Reading the interface of a minibinder for a Bacteroidales nuclease domain protein

The target is a Bacteroidales protein containing a Phage-Barnase-EndoU-ColicinE5/D-RelE like nuclease 3 domain, and the sequence used here may be just one domain of it. Its binding site spans helices, strands and neighboring loops, mixing aromatic side chains with many basic ones.

Target sequence: MADSEKYYGELMVVKDHTEEDLRRIWAEEYCRKVIKTHDGIRVHFYDSNFDHAFYESSVRNGSSNKPKSKDIFSPRRAARMMWIKDVLADKEAKMYVGYDSKIKGYTRSKRVSVVKGDYVVVIQLYKKDQARFITAYVADNSISKITSGPEWTPEKTEK

The binder has 64 residues and faces the site with two helices.

Starting binder sequence: QSPYEEFLDRFYDILNRLYDFYNYLYDYFKEGEGAPLWSREIEERLDEFQDFIDDLYDLYIELQ

Backbone model:
């Protein structure tokens, strides 16, 4: 149902690529380019962000409350690689404030979820107009939590 | 490959190695063996290191 929606066009055919090919595409399309949100926030991407975005924890039935490592390549996430820049540039995508619970502080804690349907890109704002890419995924079970949070809007630049 | 292109490739490689090292340090002090040492001072130094890496990234893009 959600997998049948193609918010930004056809998915990449992952089976036609080795992982080395996918990492090269990632570097060429994101890491070595200027990527911005629709409202001008520059987003930095690094090679190792591939590991965080396109690998998932092995999931055992009912074991989700244990610590997990990201050890399984996710073709589903990888197929949506090119959507990341599309959703960031999309004026119709909604942006929501993320909570940083681990440091219990406000230092470098401004995570923003950019959402189209159930597709989510998480960035971290660290300067007025600069952010870091954190991850991207299809929010199977968490979309209502994300969209129930406060919407994020740029201060002063929106009327 | 020209000498300038070799410089850019090395710059890119170094940027990614610095980012990986930052992530290693962050994990070590937040969740690893260094957690008892976590402090506001360490957090500030790590934040400054991350900012420096991002500034170098911007320079790389401008030189590309």
């Amino acid at each position: 149902m959600a997998d049948s929606e193609k918010y930004y066009g056809e998915l990449m055919v992952v089976k036609d690529h080795t992982e080395e090919d996918l990492r090269r595409i990632w570097a060429e399309e994101y890491c070595r380019k200027v990527i911005k949100t629709h409202d001008g926030i520059r987003v930095h991407f690094y090679d190792s962000n591939f590991d965080h975005a396109f690998y998932e924890s092995s999931v055992r039935n009912g074991s989700s409350n244990k610590p997990k490592s990201k050890d399984i390549f996710s073709p589903r996430r990888a197929a949506r690689m090119m959507w990341i820049k599309d959703v960031l540039a999309d004026k119709e995508a909604k942006m929501y404030v993320g909570y940083d619970s681990k440091i219990k502080g406000y230092t470098r804690s401004k995570r923003v979820s950019v959402v189209k349907g159930d597709y989510v890109v998480v960035i971290q704002l660290y300067k007025k107009d600069q952010a870091r890419f954190i991850t991207a995924y299809v929010a199977d079970n968490s979309i209502s939590k994300i969209t129930s949070g406060p919407e994020w809007t740029p201060e002063k630049t929106e009327k | 490959q020209s000498p300038y292109e070799e410089f850019l490739d090395r710059f890119y490689d170094i940027l990614n190695r610095l980012y990986d090292f930052y992530n290693y340090l962050y994990d070590y002090f937040k969740e690893g063996e260094g957690a008892p040492l976590w402090s506001r001072e360490i957090e500030e130094r790590l934040d400054e290191f991350q900012d420096f890496i991002d500034d170098l990234y911007d320079l790389y893009i401008e030189l590309q």

All structures and binding effects described here are computed, so however plausible they seem, none has been measured. Each step mutates the parent sequence, meaning the best design up to that point.

Step 1. What does Y19I, in the binder's first helix, do?

Result: Predicted affinity holds steady, and the parent sequence stays. Binder Tyr19 packs against target Tyr46 and hydrogen bonds to target Asn49. Isoleucine keeps the packing but has no hydroxyl for the bond. Other first-helix contacts are lost too, perhaps offset by new salt bridges from binder Glu43 and Asp47 to target Lys110.

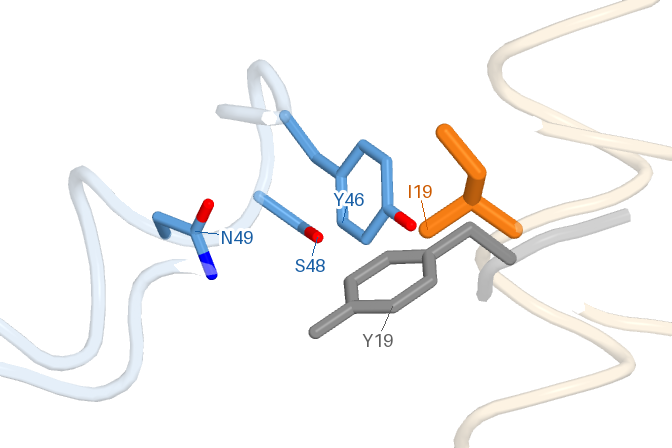
Y19I beside target Tyr46, Ser48 and Asn49, with the old side chain gray, the new one orange and target residues blue. Only one of the repeated predictions is pictured each time, with dashes for its possible hydrogen bonds; the text goes by what most predictions agree on, which may be fewer bonds.

Step 2. How does Y12V/Y26F/D58A, spread over both helices, fare?

Result: Predicted affinity falls, and the set is dropped. In the parent sequence, Tyr12 rests against target Cys31, Arg32 and Asp47, Asp58 pairs with target Arg42 and His44, and Tyr26 has no lasting partner. The variant cannot be placed reliably. Shortening two contact residues may matter, but no single mutation can be blamed.

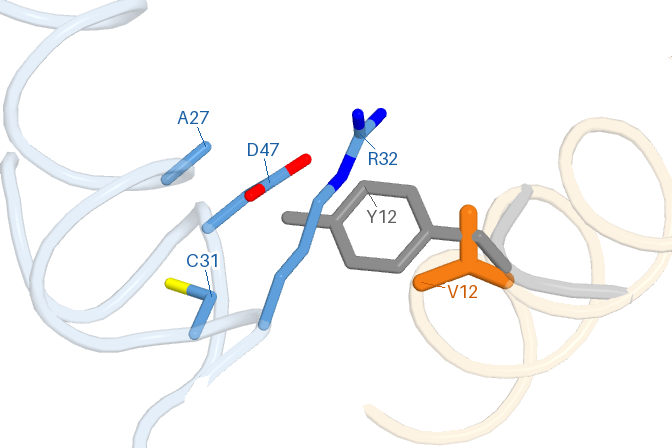
Y12V, with the variant laid onto the earlier pose, near target Ala27, Cys31, Arg32 and Asp47.

Step 3. What follows from Y60W in the second helix?

Result: The mutation is predicted to be harmful and is left out. Binder Tyr60 only grazes target Arg32, yet with tryptophan the binding position becomes uncertain. The larger ring may fit poorly, though so faint a contact explains little.

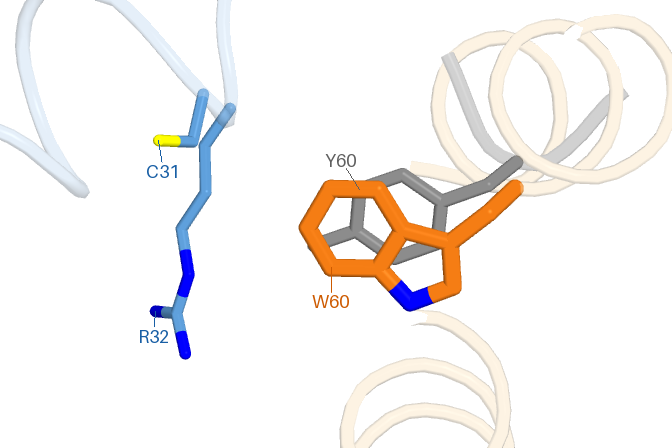
Y60W near target Cys31 and Arg32.

Step 4. What happens when D58N turns a second-helix acid into an amide?

Result: Predicted affinity rises, and Asn58 enters the parent sequence. Binder Asp58 has a salt bridge to target Arg42 and a hydrogen bond to target His44. Asparagine bonds instead to target Gln130, while binder Glu62 picks up the arginine. A neutral polar group seems to suit this position, even beside a positive charge.

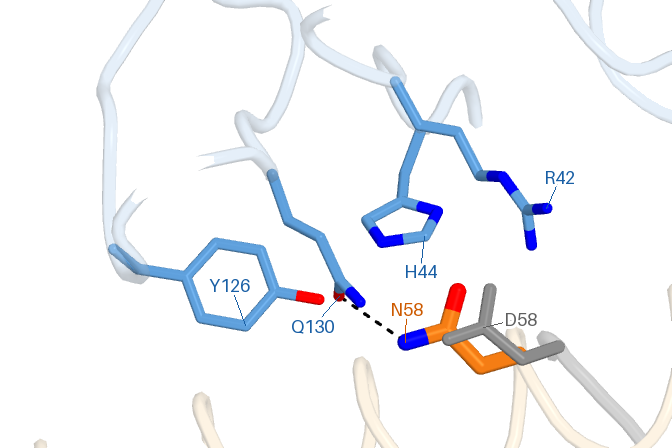
D58N among target Arg42, His44, Tyr126 and Gln130.

Step 5. How does the second helix take D54S/Y57W/E62D?

Result: Predicted affinity falls sharply, so none is kept. Binder Asp54 lies against target His44 and Tyr126, hydrogen bonds to Tyr46 and forms a salt bridge with Arg132. Binder Tyr57 contacts target His44, Tyr46 and the Cys31 backbone, and binder Glu62 reaches target Arg42. All three change together and the variant has no dependable placement, leaving the cause open.

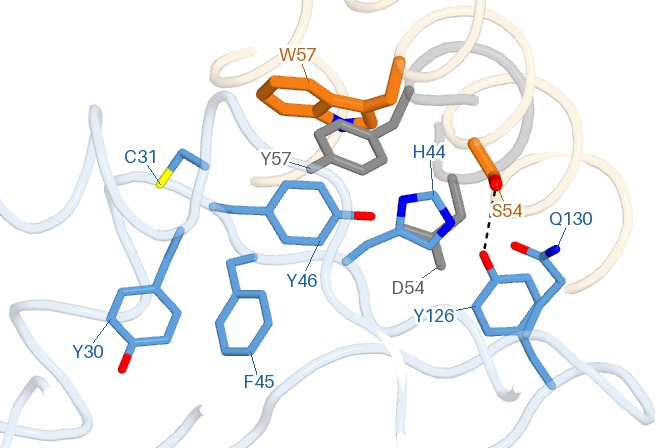
Y57W and D54S with target Tyr30, Cys31, His44, Phe45, Tyr46, Tyr126 and Gln130.

Step 6. What does the first-helix mutation Y26F do on its own?

Result: It is expected to reduce affinity, and tyrosine stays. Binder Tyr26 just brushes target Lys102, and phenylalanine just brushes target Arg111. Elsewhere, binder Glu62 loses target Arg42 while binder Asp54 gains a hydrogen bond to target Tyr126. The hydroxyl appears useful, but these contacts do not show why.

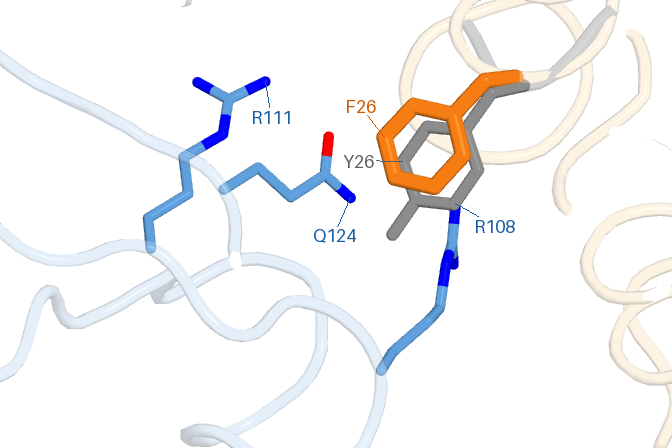
Y26F, with the old binder laid onto the new pose, near target Arg108, Arg111 and Gln124.

Step 7. What comes of Y57R in the second helix?

Result: Predicted affinity rises greatly, and Arg57 is carried forward. Like the tyrosine, it packs against target His44 and Tyr46 and bonds to the Cys31 backbone. It adds hydrogen bonds to target His44 and to the backbone of target Tyr30, Lys33 and Phe45. Backbone carbonyls accept hydrogen bonds, so a flexible side chain rich in donors probably serves them better than a hydroxyl on a rigid ring.

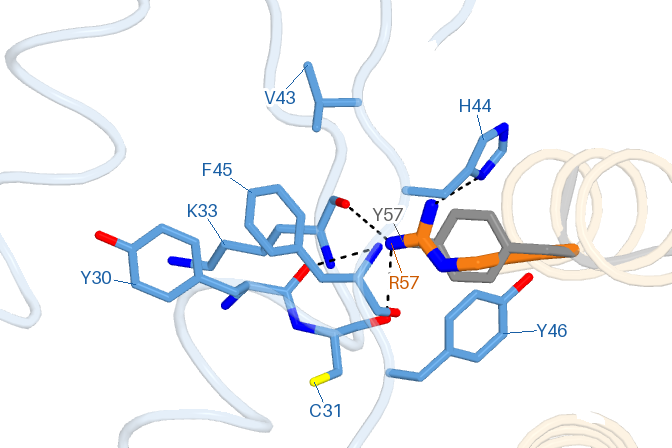
Y57R among target Tyr30, Cys31, Lys33, Val43, His44, Phe45 and Tyr46.

Step 8. What is the effect of reversing a second-helix charge with R40D?

Result: The change is predicted to be harmless, but brings no gain and is not adopted. Neither side chain holds a lasting contact with the target, which probably explains the indifference.

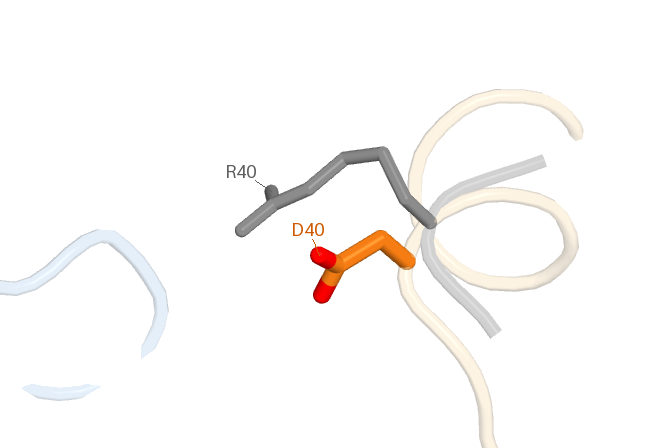
R40D, with no target residue close enough to be drawn.

Step 9. How does N16Q/D27E/E31H in the first helix compare?

Result: Predicted affinity is about the same, and the parent sequence stands. Binder Gln16 retains the packing and backbone hydrogen bond that Asn16 makes with target Asp47, though not the bond to its side chain. Binder positions 27 and 31 have no regular partner before or after.

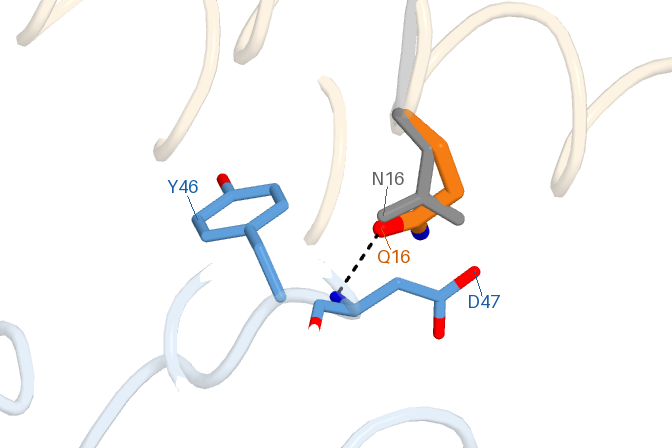
N16Q beside target Tyr46 and Asp47.

Step 10. What does N23Q/Q50L/R57Q do across the two helices?

Result: The combination is expected to enhance affinity and becomes the parent sequence. Binder Asn23 hardly reaches target Ser48, whereas Gln23 hydrogen bonds to target Arg132. Binder Leu50 packs against that arginine, as Gln50 does, and also against target Tyr126. Binder Gln57 keeps the bonds to target His44 and the Cys31 and Phase45 backbone, but gives up those to Tyr30 and Lys33.

The binder also shifts, bringing its Tyr19 and Tyr22 onto target Arg132 while losing salt bridges from its Asp9 to target Arg32 and its Asp51 to target Arg132. Surrounding Arg132 with packing and hydrogen bonds may outweigh the losses, but the credit belongs to the whole set.

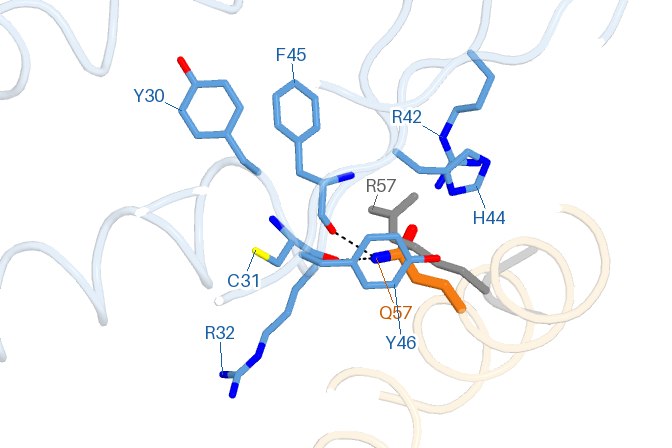
R57Q among target Tyr30, Cys31, Arg32, Arg42, His44, Phe45 and Tyr46.

Step 11. What about K30M, late in the first helix?

Result: Predicted affinity scarcely moves, and lysine remains. Binder Lys30 forms a salt bridge with target Asp100, while uncharged methionine only skims target Lys102. That bridge to a target loop seems to contribute little.

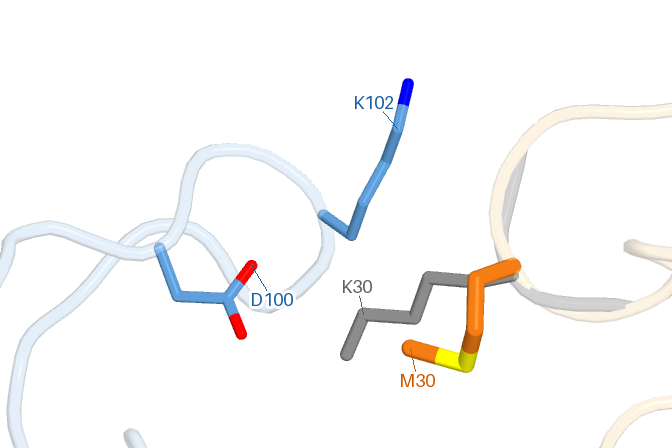
K30M near target Asp100 and Lys102.

Step 12. How does the second-helix mutation D54S behave alone?

Result: It is predicted to be harmless, though it is not retained. Like aspartate, serine sits against target His44 and hydrogen bonds to target Tyr46 and Tyr126, so the charge appears dispensable. This hints that the other mutations mattered in step 5, although the parent sequence has since changed.

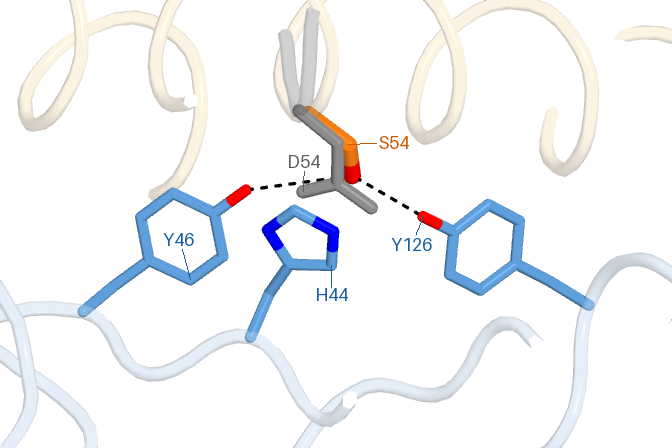
D54S beside target His44, Tyr46 and Tyr126.

Step 13. What is the effect of Y26S/D47I/I53N, involving both helices?

Result: The set is expected to reduce affinity greatly and is discarded. Binder Tyr26 now leans on target Gln124, binder Asp47 pairs with target Lys110 and touches Tyr126, and binder Ile53 rests on target Tyr46. The mutations remove a ring, a charge and a hydrophobic side chain, and no trustworthy arrangement emerges. Any of these losses could contribute.

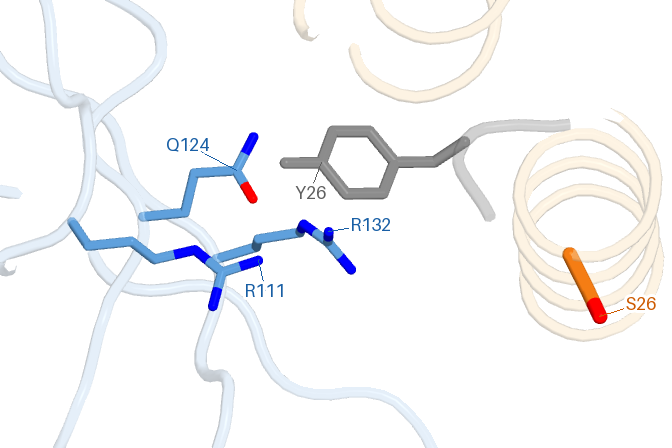
Y26S, with the variant laid onto the earlier pose, near target Arg111, Gln124 and Arg132.

Step 14. How does W38Q/D51Y/D54I, in the connecting loop and second helix, fare?

Result: Predicted affinity falls, and the parent sequence is unchanged. Binder Gln38 loses the tryptophan's packing on target Lys102. Binder Tyr51 lies against target Tyr126 and Lys127 and bonds to the Tyr126 backbone, but forfeits the aspartate's salt bridge to Lys127 and bond to Gln130. Binder Ile54 still touches target His44, but its side chain cannot hydrogen bond to target Tyr46 or Tyr126. Lost polar contacts are a plausible cause, though the mutations are not separated.

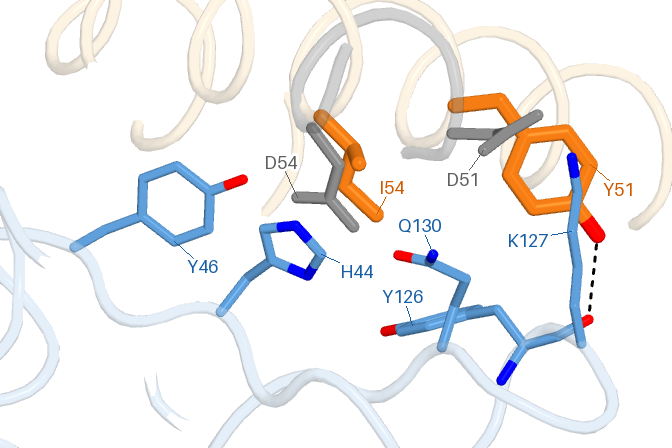
D54I and D51Y with target His44, Tyr46, Tyr126, Lys127 and Gln130.

Step 15. What does Q23H do in the first helix?

Result: Histidine is predicted to be harmful, so glutamine stays. The hydrogen bond from binder Gln23 to target Arg132 disappears, and His23 finds no stable partner. The arginine also leaves binder Tyr19 and Tyr22 and pairs with binder Asp51 and Asp54. Glutamine probably helps hold it against the tyrosines, an arrangement the new salt bridges do not seem to match.

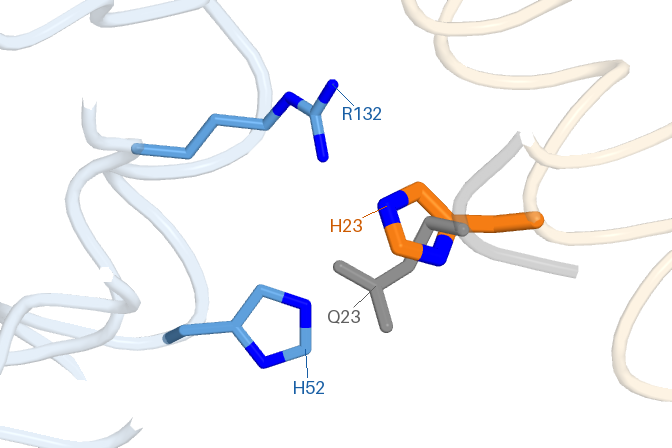
Q23H near target His52 and Arg132.

Step 16. What happens with L15Y in the first helix?

Result: Predicted affinity stays level, and leucine is kept. Binder Leu15 makes only glancing contact with target Tyr46, whereas tyrosine packs against it, and binder Ile61 gains contact with target Val34. The extra packing brings no evident benefit.

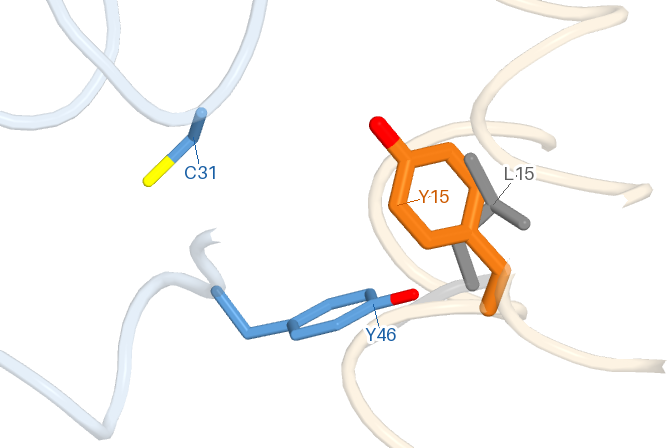
L15Y beside target Cys31 and Tyr46.

Step 17. How does D54N in the second helix compare?

Result: The mutation is expected to leave affinity about the same and is not taken up. Asparagine preserves the packing on target His44 and the hydrogen bonds to target Tyr46 and Tyr126. As with serine, a small polar side chain seems sufficient.

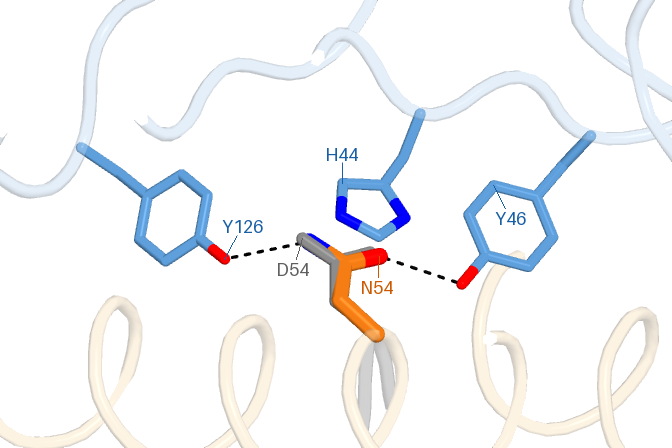
D54N beside target His44, Tyr46 and Tyr126.

The best design is the one from step 10. It differs from the start by N23Q/Q50L/Y57Q/D58N, its predicted affinity is far higher, and its interface is modelled with confidence.

Final binder sequence: QSPYEEFLDRFYDILNRLYDFYQYLYDYFKEGEGAPLWSREIEERLDEFLDFIDDLQNLYIELQ

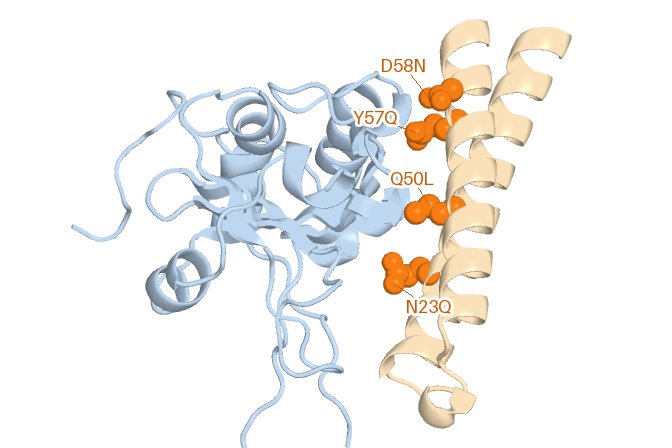
The final complex, with the target pale blue, the binder pale orange and side chains that differ from the start as orange spheres.

The predictions favor a flexible hydrogen bond donor at binder position 57, facing target His44 and the backbone of Cys31 and Phe45. Arginine gives a large predicted gain alone, and glutamine serves in the best combination. They also favor surrounding target Arg132 with binder Tyr19, Tyr22, Gln23 and Leu50. Binder position 58 does better as an amide than an acid, and in the final model it hydrogen bonds to target Arg42. Position 54 accepts aspartate, serine or asparagine, each bonding to target Tyr46 and Tyr126.

Binder Tyr12 and Ile53 supply further packing, and binder Asp47 and Asp51 meet target lysines. These look worth keeping, although they are changed only in groups. Binder positions 15, 16, 27, 30, 31 and 40 tolerate the substitutions tried. The predictions argue against histidine at 23, phenylalanine at 26, tryptophan at 60, and stripping several packing or polar contacts at once.